Scientist: The target is a lipocalin-like domain-containing protein from Xanthocytophaga, and its site spans strands and neighboring loops.

Target sequence: MENKNLILVRSFIRNHRYRLLMVGLLFMYSCNLLDEEVLNSRKAFIGSYSIQQKCGNSQDPYTLVITEGSSSSEILLSGIEPFGDEIIATISGNILTISSQSVRLKGQTASAKVSGSGTLTDGSIIEINFEFDFGGTTSCKATGYKL

Starting minibinder: SEEELEEEIEEFEKEIQENGDVNTYDGLKLLMLLRKRLNMSKGRGMTKKQKDSIESKLEFAEELAEEIFEDHPEKKEEFLEMIDDLKEMLAAQ

Modelled complex:
Amino acid sequence: MENKNLILVRSFIRNHRYRLLMVGLLFMYSCNLLDEEVLNSRKAFIGSYSIQQKCGNSQDPYTLVITEGSSSSEILLSGIEPFGDEIIATISGNILTISSQSVRLKGQTASAKVSGSGTLTDGSIIEINFEFDFGGTTSCKATGYKL
Amino acid sequence: SEEELEEEIEEFEKEIQENGDVNTYDGLKLLMLLRKRLNMSKGRGMTKKQKDSIESKLEFAEELAEEIFEDHPEKKEEFLEMIDDLKEMLAAQ
């Protein structure tokens, strides 16, 4: 009785292994194609940018540096005023997204929450719209071009 | 240069006073500029006139905190702590 059940389970597992292996191989091939497209999209963002940023009435020039994040769809934004640490964004095509996160303020131990989104046009023109919260929400628009 | 930064600070303070509608970014920017100014004099010291000017601007920032953070007392205290840190840096000059 138990030997028949064990034999049936082994036979079932063998048949599903071939099907799972074939599906797994197709997924791995498809994942490789998606990974390459994402990596190429991220590579387009990488670099230094000359920025003009407006937060309310203030207009501030600075240099934005974009580097690779820890995953293939992540980038790090360095230099965004008023922040002293890198902001993590995710990319999809020519769109970056800043999910809500706390980032240290420049020269301070205090942090503010930041979120937003942006676009890269023609591989060189960047626009980032973000909000930050440090006792009220401030909206900012950073625009510029790749150096 | 110290002179260019002092001019930038004066211009920004005037802009805040003339516009009258301040936000959190304005407050944080003022403190960032003042910190930058204090760092430029680190190890060299400042004249009494320069110290009095910075102290006046720190008092202005305290007044801004009352307006900016009217509805956010916890963030007001954090901002005032930032100002106190700058006052300590000034006193060390």
């Amino acid at each position: 009785m138990e030997n028949k059940n064990l034999i049936l389970v082994r036979s079932f597992i063998r048949n599903h292994r071939y099907r799972l292996l074939m599906v797994g191989l197709l997924f791995m091939y498809s994942c490789n194609l998606l990974d390459e497209e994402v990596l190429n999209s991220r590579k387009a963002f990488i670099g230094s940018y000359s920025i003009q940023q407006k937060c309310g009435n203030s207009q501030d020039p600075y240099t934005l540096v974009i580097t690779e994040g820890s995953s293939s769809s992540e980038i790090l934004l360095s230099g965004i005023e008023p922040f002293g640490d890198e902001i993590i964004a995710t990319i999809s095509g020519n769109i970056l997204t800043i999910s809500s996160q706390s980032v240290r303020l420049k020269g301070q131990t205090a942090s503010a929450k930041v979120s937003g989104s942006g676009t890269l046009t023609d591989g060189s023109i960047i626009e980032i719209n973000f909000e930050f919260d440090f006792g009220g929400t401030t909206s900012c628009k950073a625009t510029g071009y790749k150096l | 240069s110290e002179e260019e930064l002092e001019e930038e600070i004066e211009e920004f303070e005037k802009e805040i006073q003339e516009n009258g509608d301040v936000n959190t970014y304005d407050g944080l920017k003022l403190l960032m500029l003042l910190r930058k100014r204090l760092n430029m004099s680190k190890g060299r010291g400042m004249t009494k006139k320069q110290k009095d000017s910075i102290e006046s601007k720190l008092e202005f920032a305290e007044e801004l905190a009352e307006e900016i953070f009217e509805d956010h007392p916890e963030k007001k205290e954090e901002f005032l702590e930032m100002i106190d840190d700058l006052k300590e840096m000034l006193a060390a000059q």

How do they meet?

Colleague: Binder helix 2 lays Y25 and L28 against a patch including target P82, L105 and F132, while helices 3 and 4 meet the target loop bearing F134 and G135. Every structure here, and every gain, loss or tie, is computed rather than measured. Each trial edits the best design so far, the template.

Scientist: What does Y25W+K29L do?

Colleague: It is computed to be strongly unfavorable. In the template, Y25 hydrogen-bonds to target D60 and K29 forms a salt bridge with it. The edits enlarge the ring and remove the charge, but the variant has no reliable placement to show which matters.

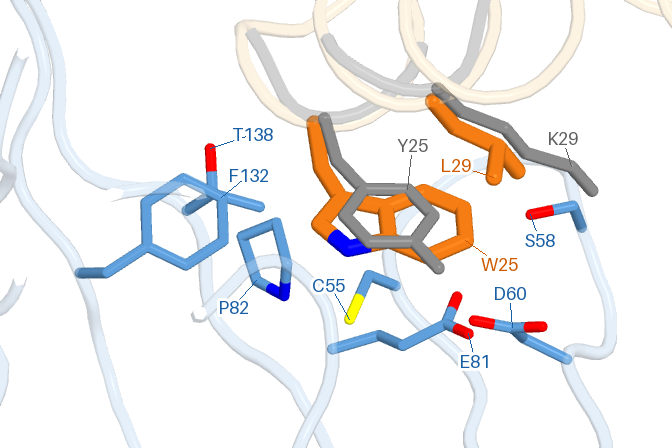
Y25W+K29L near target D60, P82 and F132, with old side chains gray, new ones orange and target residues blue. Here and below, any dashes link polar atoms that lie close in one sampled model; a bond that most other predictions lack is treated as absent in the text.

Scientist: And L31I, in helix 2?

Colleague: By the model, this is more likely to bind, and it becomes the template. Leucine has no consistent target contact, while isoleucine grazes target Q108. Binder T24 gains a hydrogen bond to target F134's backbone, and binder F79 leaves that residue. The branched side chain may subtly adjust how the helix sits.

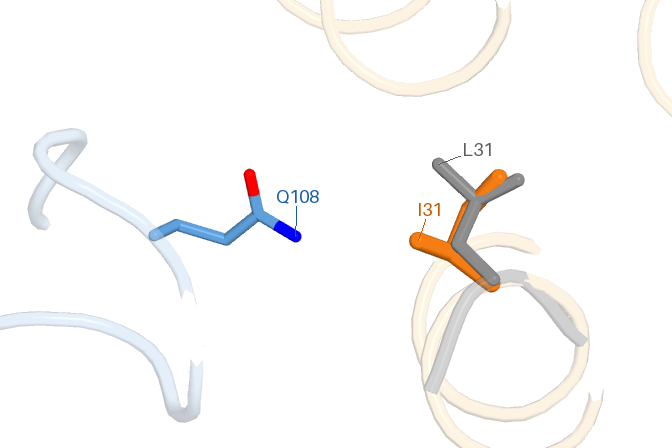
L31I beside target Q108.

Scientist: What about F12L+E78D?

Colleague: The pair is computed to be unfavorable. In helix 1, leucine loses F12's faint contact with target S58; in helix 4, the shorter acid still rests against target F134. Those small differences leave the decline largely unexplained.

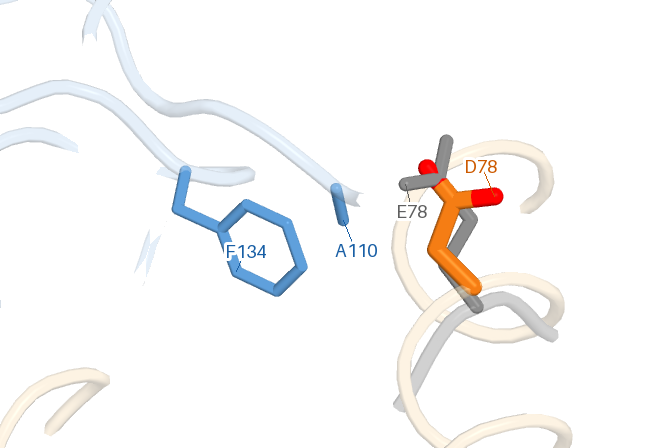
E78D with target A110 and F134.

Scientist: How does E15Q+L28M+M82L fare?

Colleague: It is far less likely to bind, by the model. Q15 remains peripheral and M28 keeps leucine's partners, but position 82 in helix 4 trades target Q108 and F134 for A110. Binder Y25 also stops packing against target D60. Less cover for F134 could contribute, though no edit is isolated.

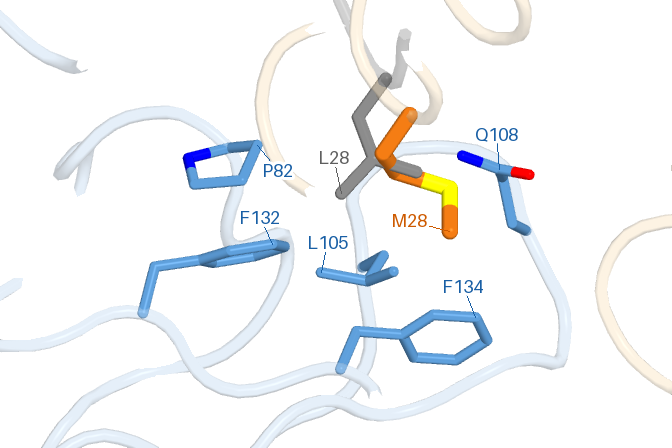
L28M among target P82, L105, F132 and F134.

Scientist: What happens with F69Y, in helix 3?

Colleague: The computed effect is about neutral, so the template stays. Either ring lies against target F134 and G135, suggesting room for the hydroxyl. Binder T24 loses its hydrogen bond to F134's backbone at no evident cost.

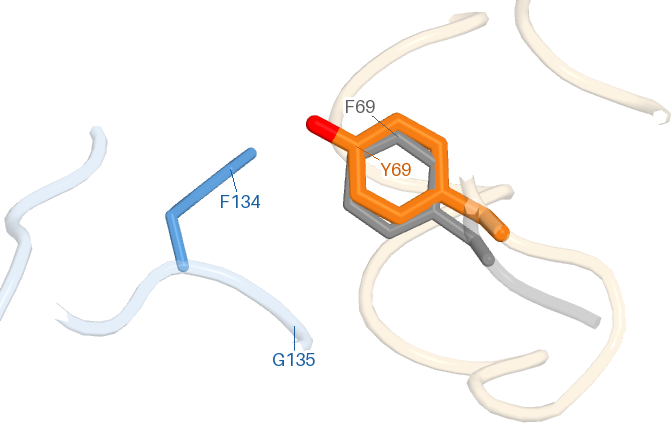
F69Y beside target F134 and G135.

Scientist: And R35Q+H72Y?

Colleague: That is computed to be favorable, and both edits carry forward. In helix 2, R35 only brushes target G107 and Q108, whereas glutamine hydrogen-bonds to G107's backbone. In a binder loop, Y72 extends histidine's contact with target G135 to G136. Glycines leave backbone accessible to amides and flat rings, so either edit could help.

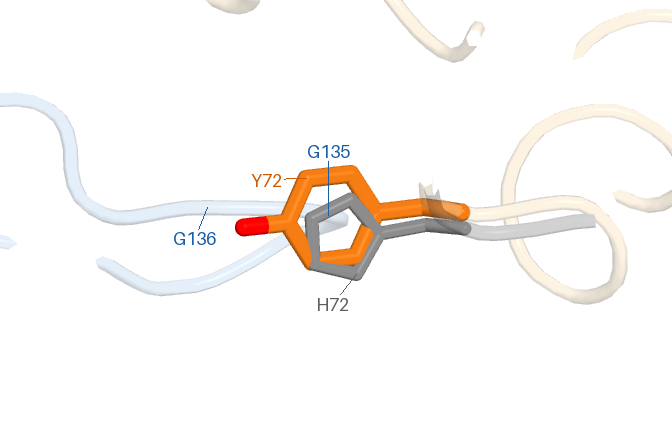
H72Y with target G135 and G136.

Scientist: What comes of T24H+L28Y?

Colleague: The model makes binding much less likely and finds no dependable arrangement. Template T24 and L28 both touch target F134, with L28 also against target P82, L105 and F132. Larger, polar rings may crowd this greasy patch.

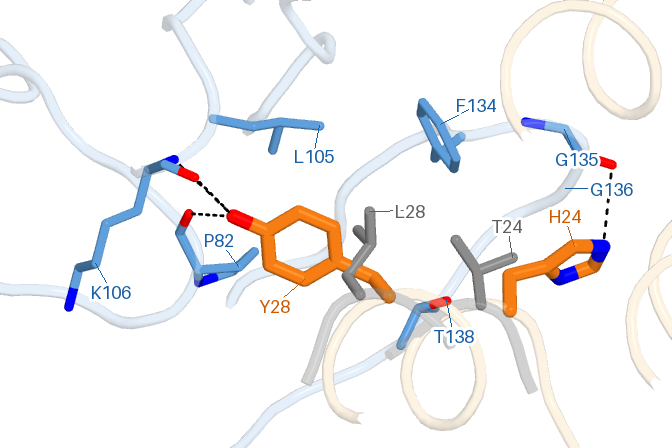
T24H+L28Y near target P82, L105, F134 and T138.

Scientist: How about F12I+F69Y+M82Q?

Colleague: It is computed to be very unfavorable, with no trustworthy complex. F69Y alone is neutral on an earlier template, which points toward the other edits. Glutamine puts a polar amide where methionine meets target Q108 and F134, while replacing F12, which hardly reaches the target, might disturb the binder's own packing.

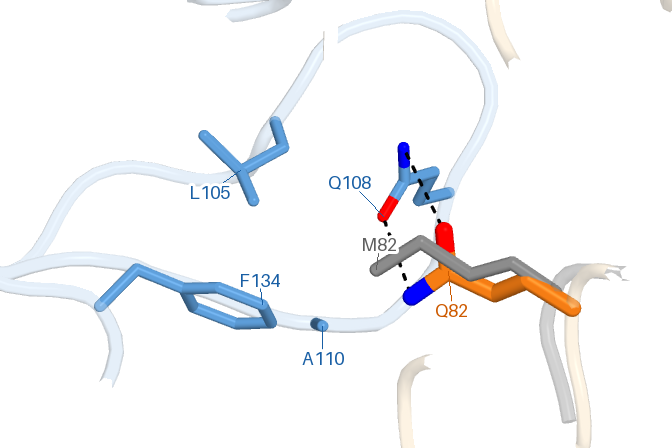
M82Q among target L105, Q108, A110 and F134.

Scientist: What does N19Y+T24D+L28F give?

Colleague: A design less likely to bind, by the model. Y19 leans more fully on target N57, and D24 adds hydrogen bonds to target T138 and the F134 and G135 backbone. However, D24 sits near target D133, a like charge; F28 loses target P82; and binder M82 loses F134. These costs may outweigh the new bonds.

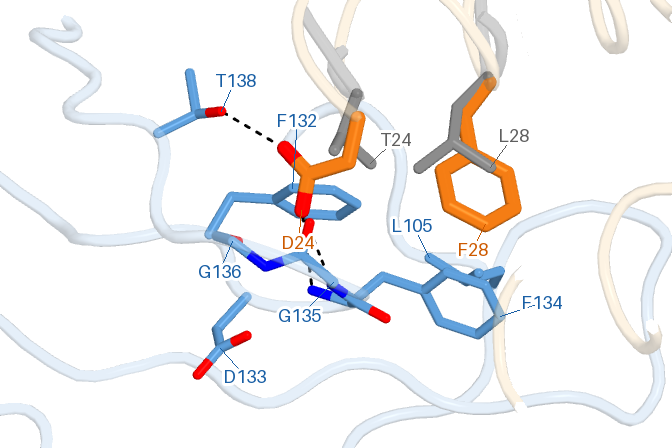
T24D+L28F with target L105, F132, D133, F134 and T138.

Scientist: And Y25K+M82V?

Colleague: This trial is computed to be strongly unfavorable, and the binder's placement becomes uncertain. Template Y25 spreads over target C55, D60, E81, P82 and F132. Lysine lacks that broad ring, and valine may be too short to replace methionine against target F134.

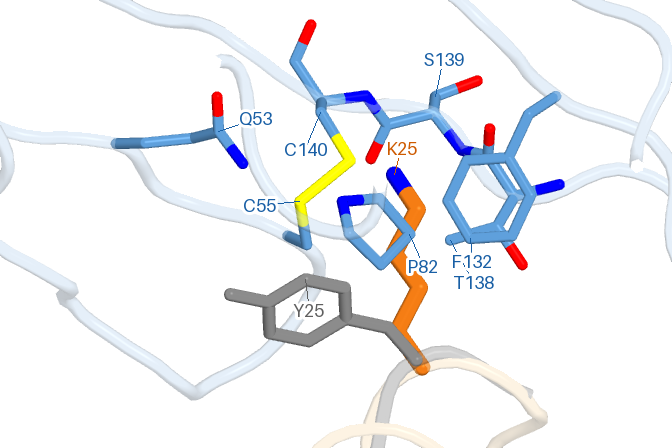
Y25K, laid onto the earlier design's pose, near target C55, P82 and F132.

Scientist: What about T24A+M32D+S41A, all in helix 2?

Colleague: Binding is more likely, by the model, and this becomes the template. M32 packs against target P82 and K106; aspartate gives up P82 but forms a salt bridge with K106, despite the nearby negative charge of target E81. A24 touches target F134 more lightly than threonine, and position 41 has no stable target contact either way. The salt bridge is a plausible reason, though the edits come together.

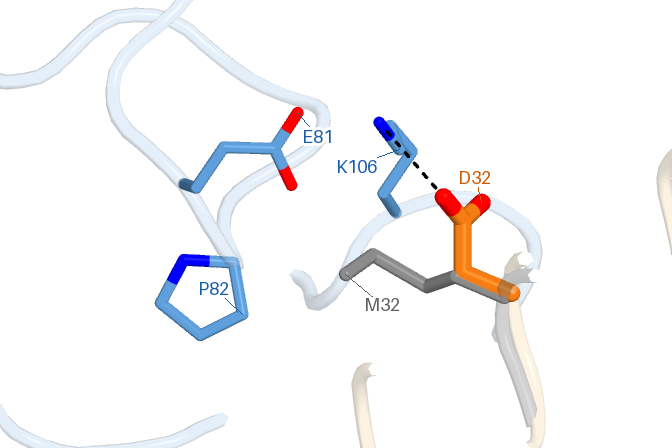
M32D beside target E81, P82 and K106.

Scientist: How does N19S+F69Y+Y72M compare?

Colleague: It is computed to be unfavorable. Serine loses N19's hydrogen bond to target N57, and methionine loses Y72's reach to target G136. Y69 gains a hydrogen bond to target F134's backbone, apparently too little to compensate.

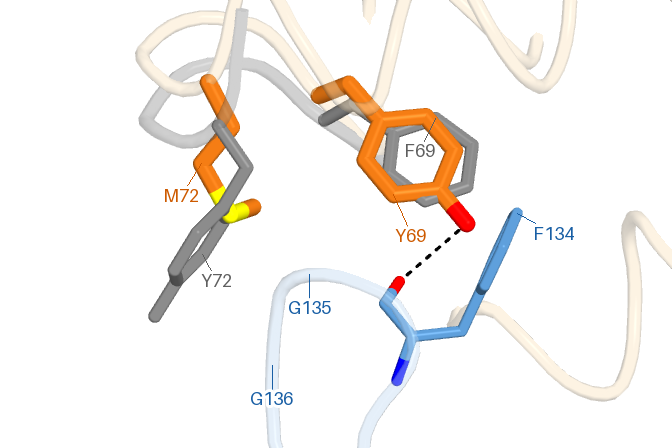
F69Y+Y72M along target F134, G135 and G136.

Scientist: And F12E+L28Y?

Colleague: By the model, it is far less likely to bind. Tyrosine keeps target L105 and F134 but loses leucine's contacts with P82 and F132. E12 loses F12's light touch on target N57 and S58, and binder N23 and D26 lose hydrogen bonds to that same loop. Tyrosine may fit leucine's space poorly, though F12E could share the blame.

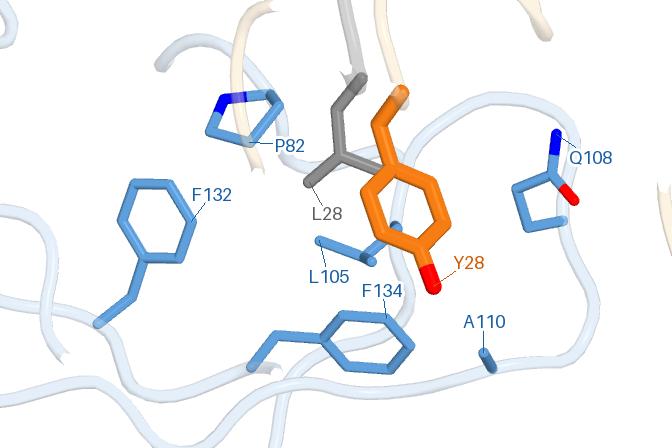
L28Y among target P82, L105, F132 and F134.

Scientist: What follows from Y25L+F69W+K75M?

Colleague: The computed result is strongly unfavorable. L25 retains most of tyrosine's partners but loses target D60 entirely. W69 and M75 still cover target F134 and G135, with W69 adding a backbone hydrogen bond, while binder N19 and D26 lose their bonds to target N57. Losses around D60 and N57 may be responsible.

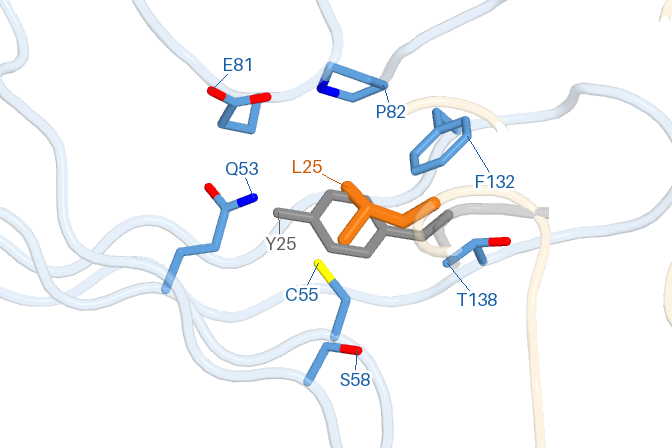
Y25L near target C55, E81, P82 and F132.

Scientist: What about L28W+D32R+E78N?

Colleague: Binding becomes much less likely, by the model, and no credible placement emerges. Tryptophan may overfill leucine's space, and arginine replaces the acid paired with target K106 with a like charge. Template E78 only skims target A110 and F134, making it a less obvious cause.

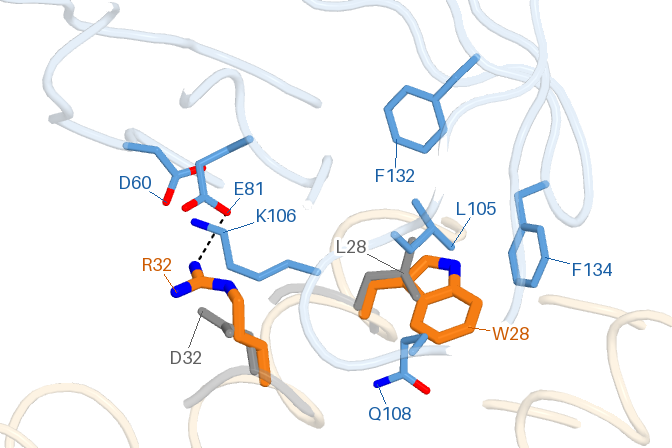
L28W+D32R with target E81, L105, K106 and F134.

Scientist: And Y25F?

Colleague: It is about as likely to bind, by the model, so the template keeps tyrosine. Phenylalanine loses the hydrogen bond to target D60 but preserves the packing and adds target S58. That suggests the ring matters more than its hydroxyl.

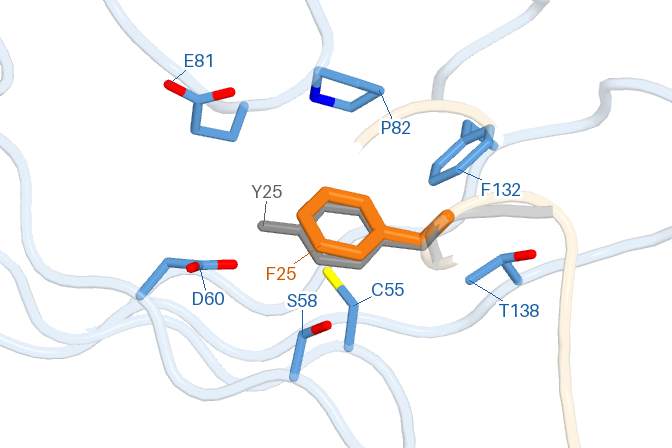
Y25F among target C55, S58, D60, P82 and F132.

Scientist: Which design comes out best overall?

Colleague: The one carrying T24A+L31I+M32D+R35Q+S41A+H72Y. By the model, it is far more likely to bind than the start, and its interface is predicted with confidence.

Its sequence: SEEELEEEIEEFEKEIQENGDVNAYDGLKLIDLLQKRLNMAKGRGMTKKQKDSIESKLEFAEELAEEIFEDYPEKKEEFLEMIDDLKEMLAAQ

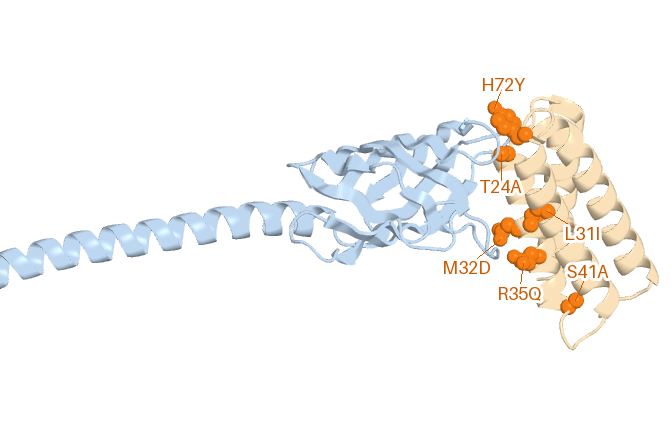
The final complex, with the target pale blue, the binder pale orange and side chains that differ from the start as orange spheres.

Scientist: So what does this target want from a binder?

Colleague: The predictions favor a hydrophobic center: tyrosine or phenylalanine at binder position 25 against target C55, D60, P82 and F132, and leucine at 28 against P82, L105, F132 and F134. They favor covering the target's F134 loop with phenylalanine or tyrosine at 69, alongside binder Y72, K75 and M82, with isoleucine at 31 near target Q108.

Around that center, the favored design has matched polar partners: binder K29 with target D60, binder D32 with target K106, binder Q35 with the target's G107 backbone, and binder N19 and D26 with target N57.

The predictions disfavor designs with bigger rings or methionine at 28; tryptophan, lysine or leucine at 25; histidine or aspartate at 24; arginine at 32; or replacements for F12 and M82. Those warnings all come from combined edits, so each is tentative. Overall, snug shape and complementary charge appear to count for more than extra hydrogen bonds.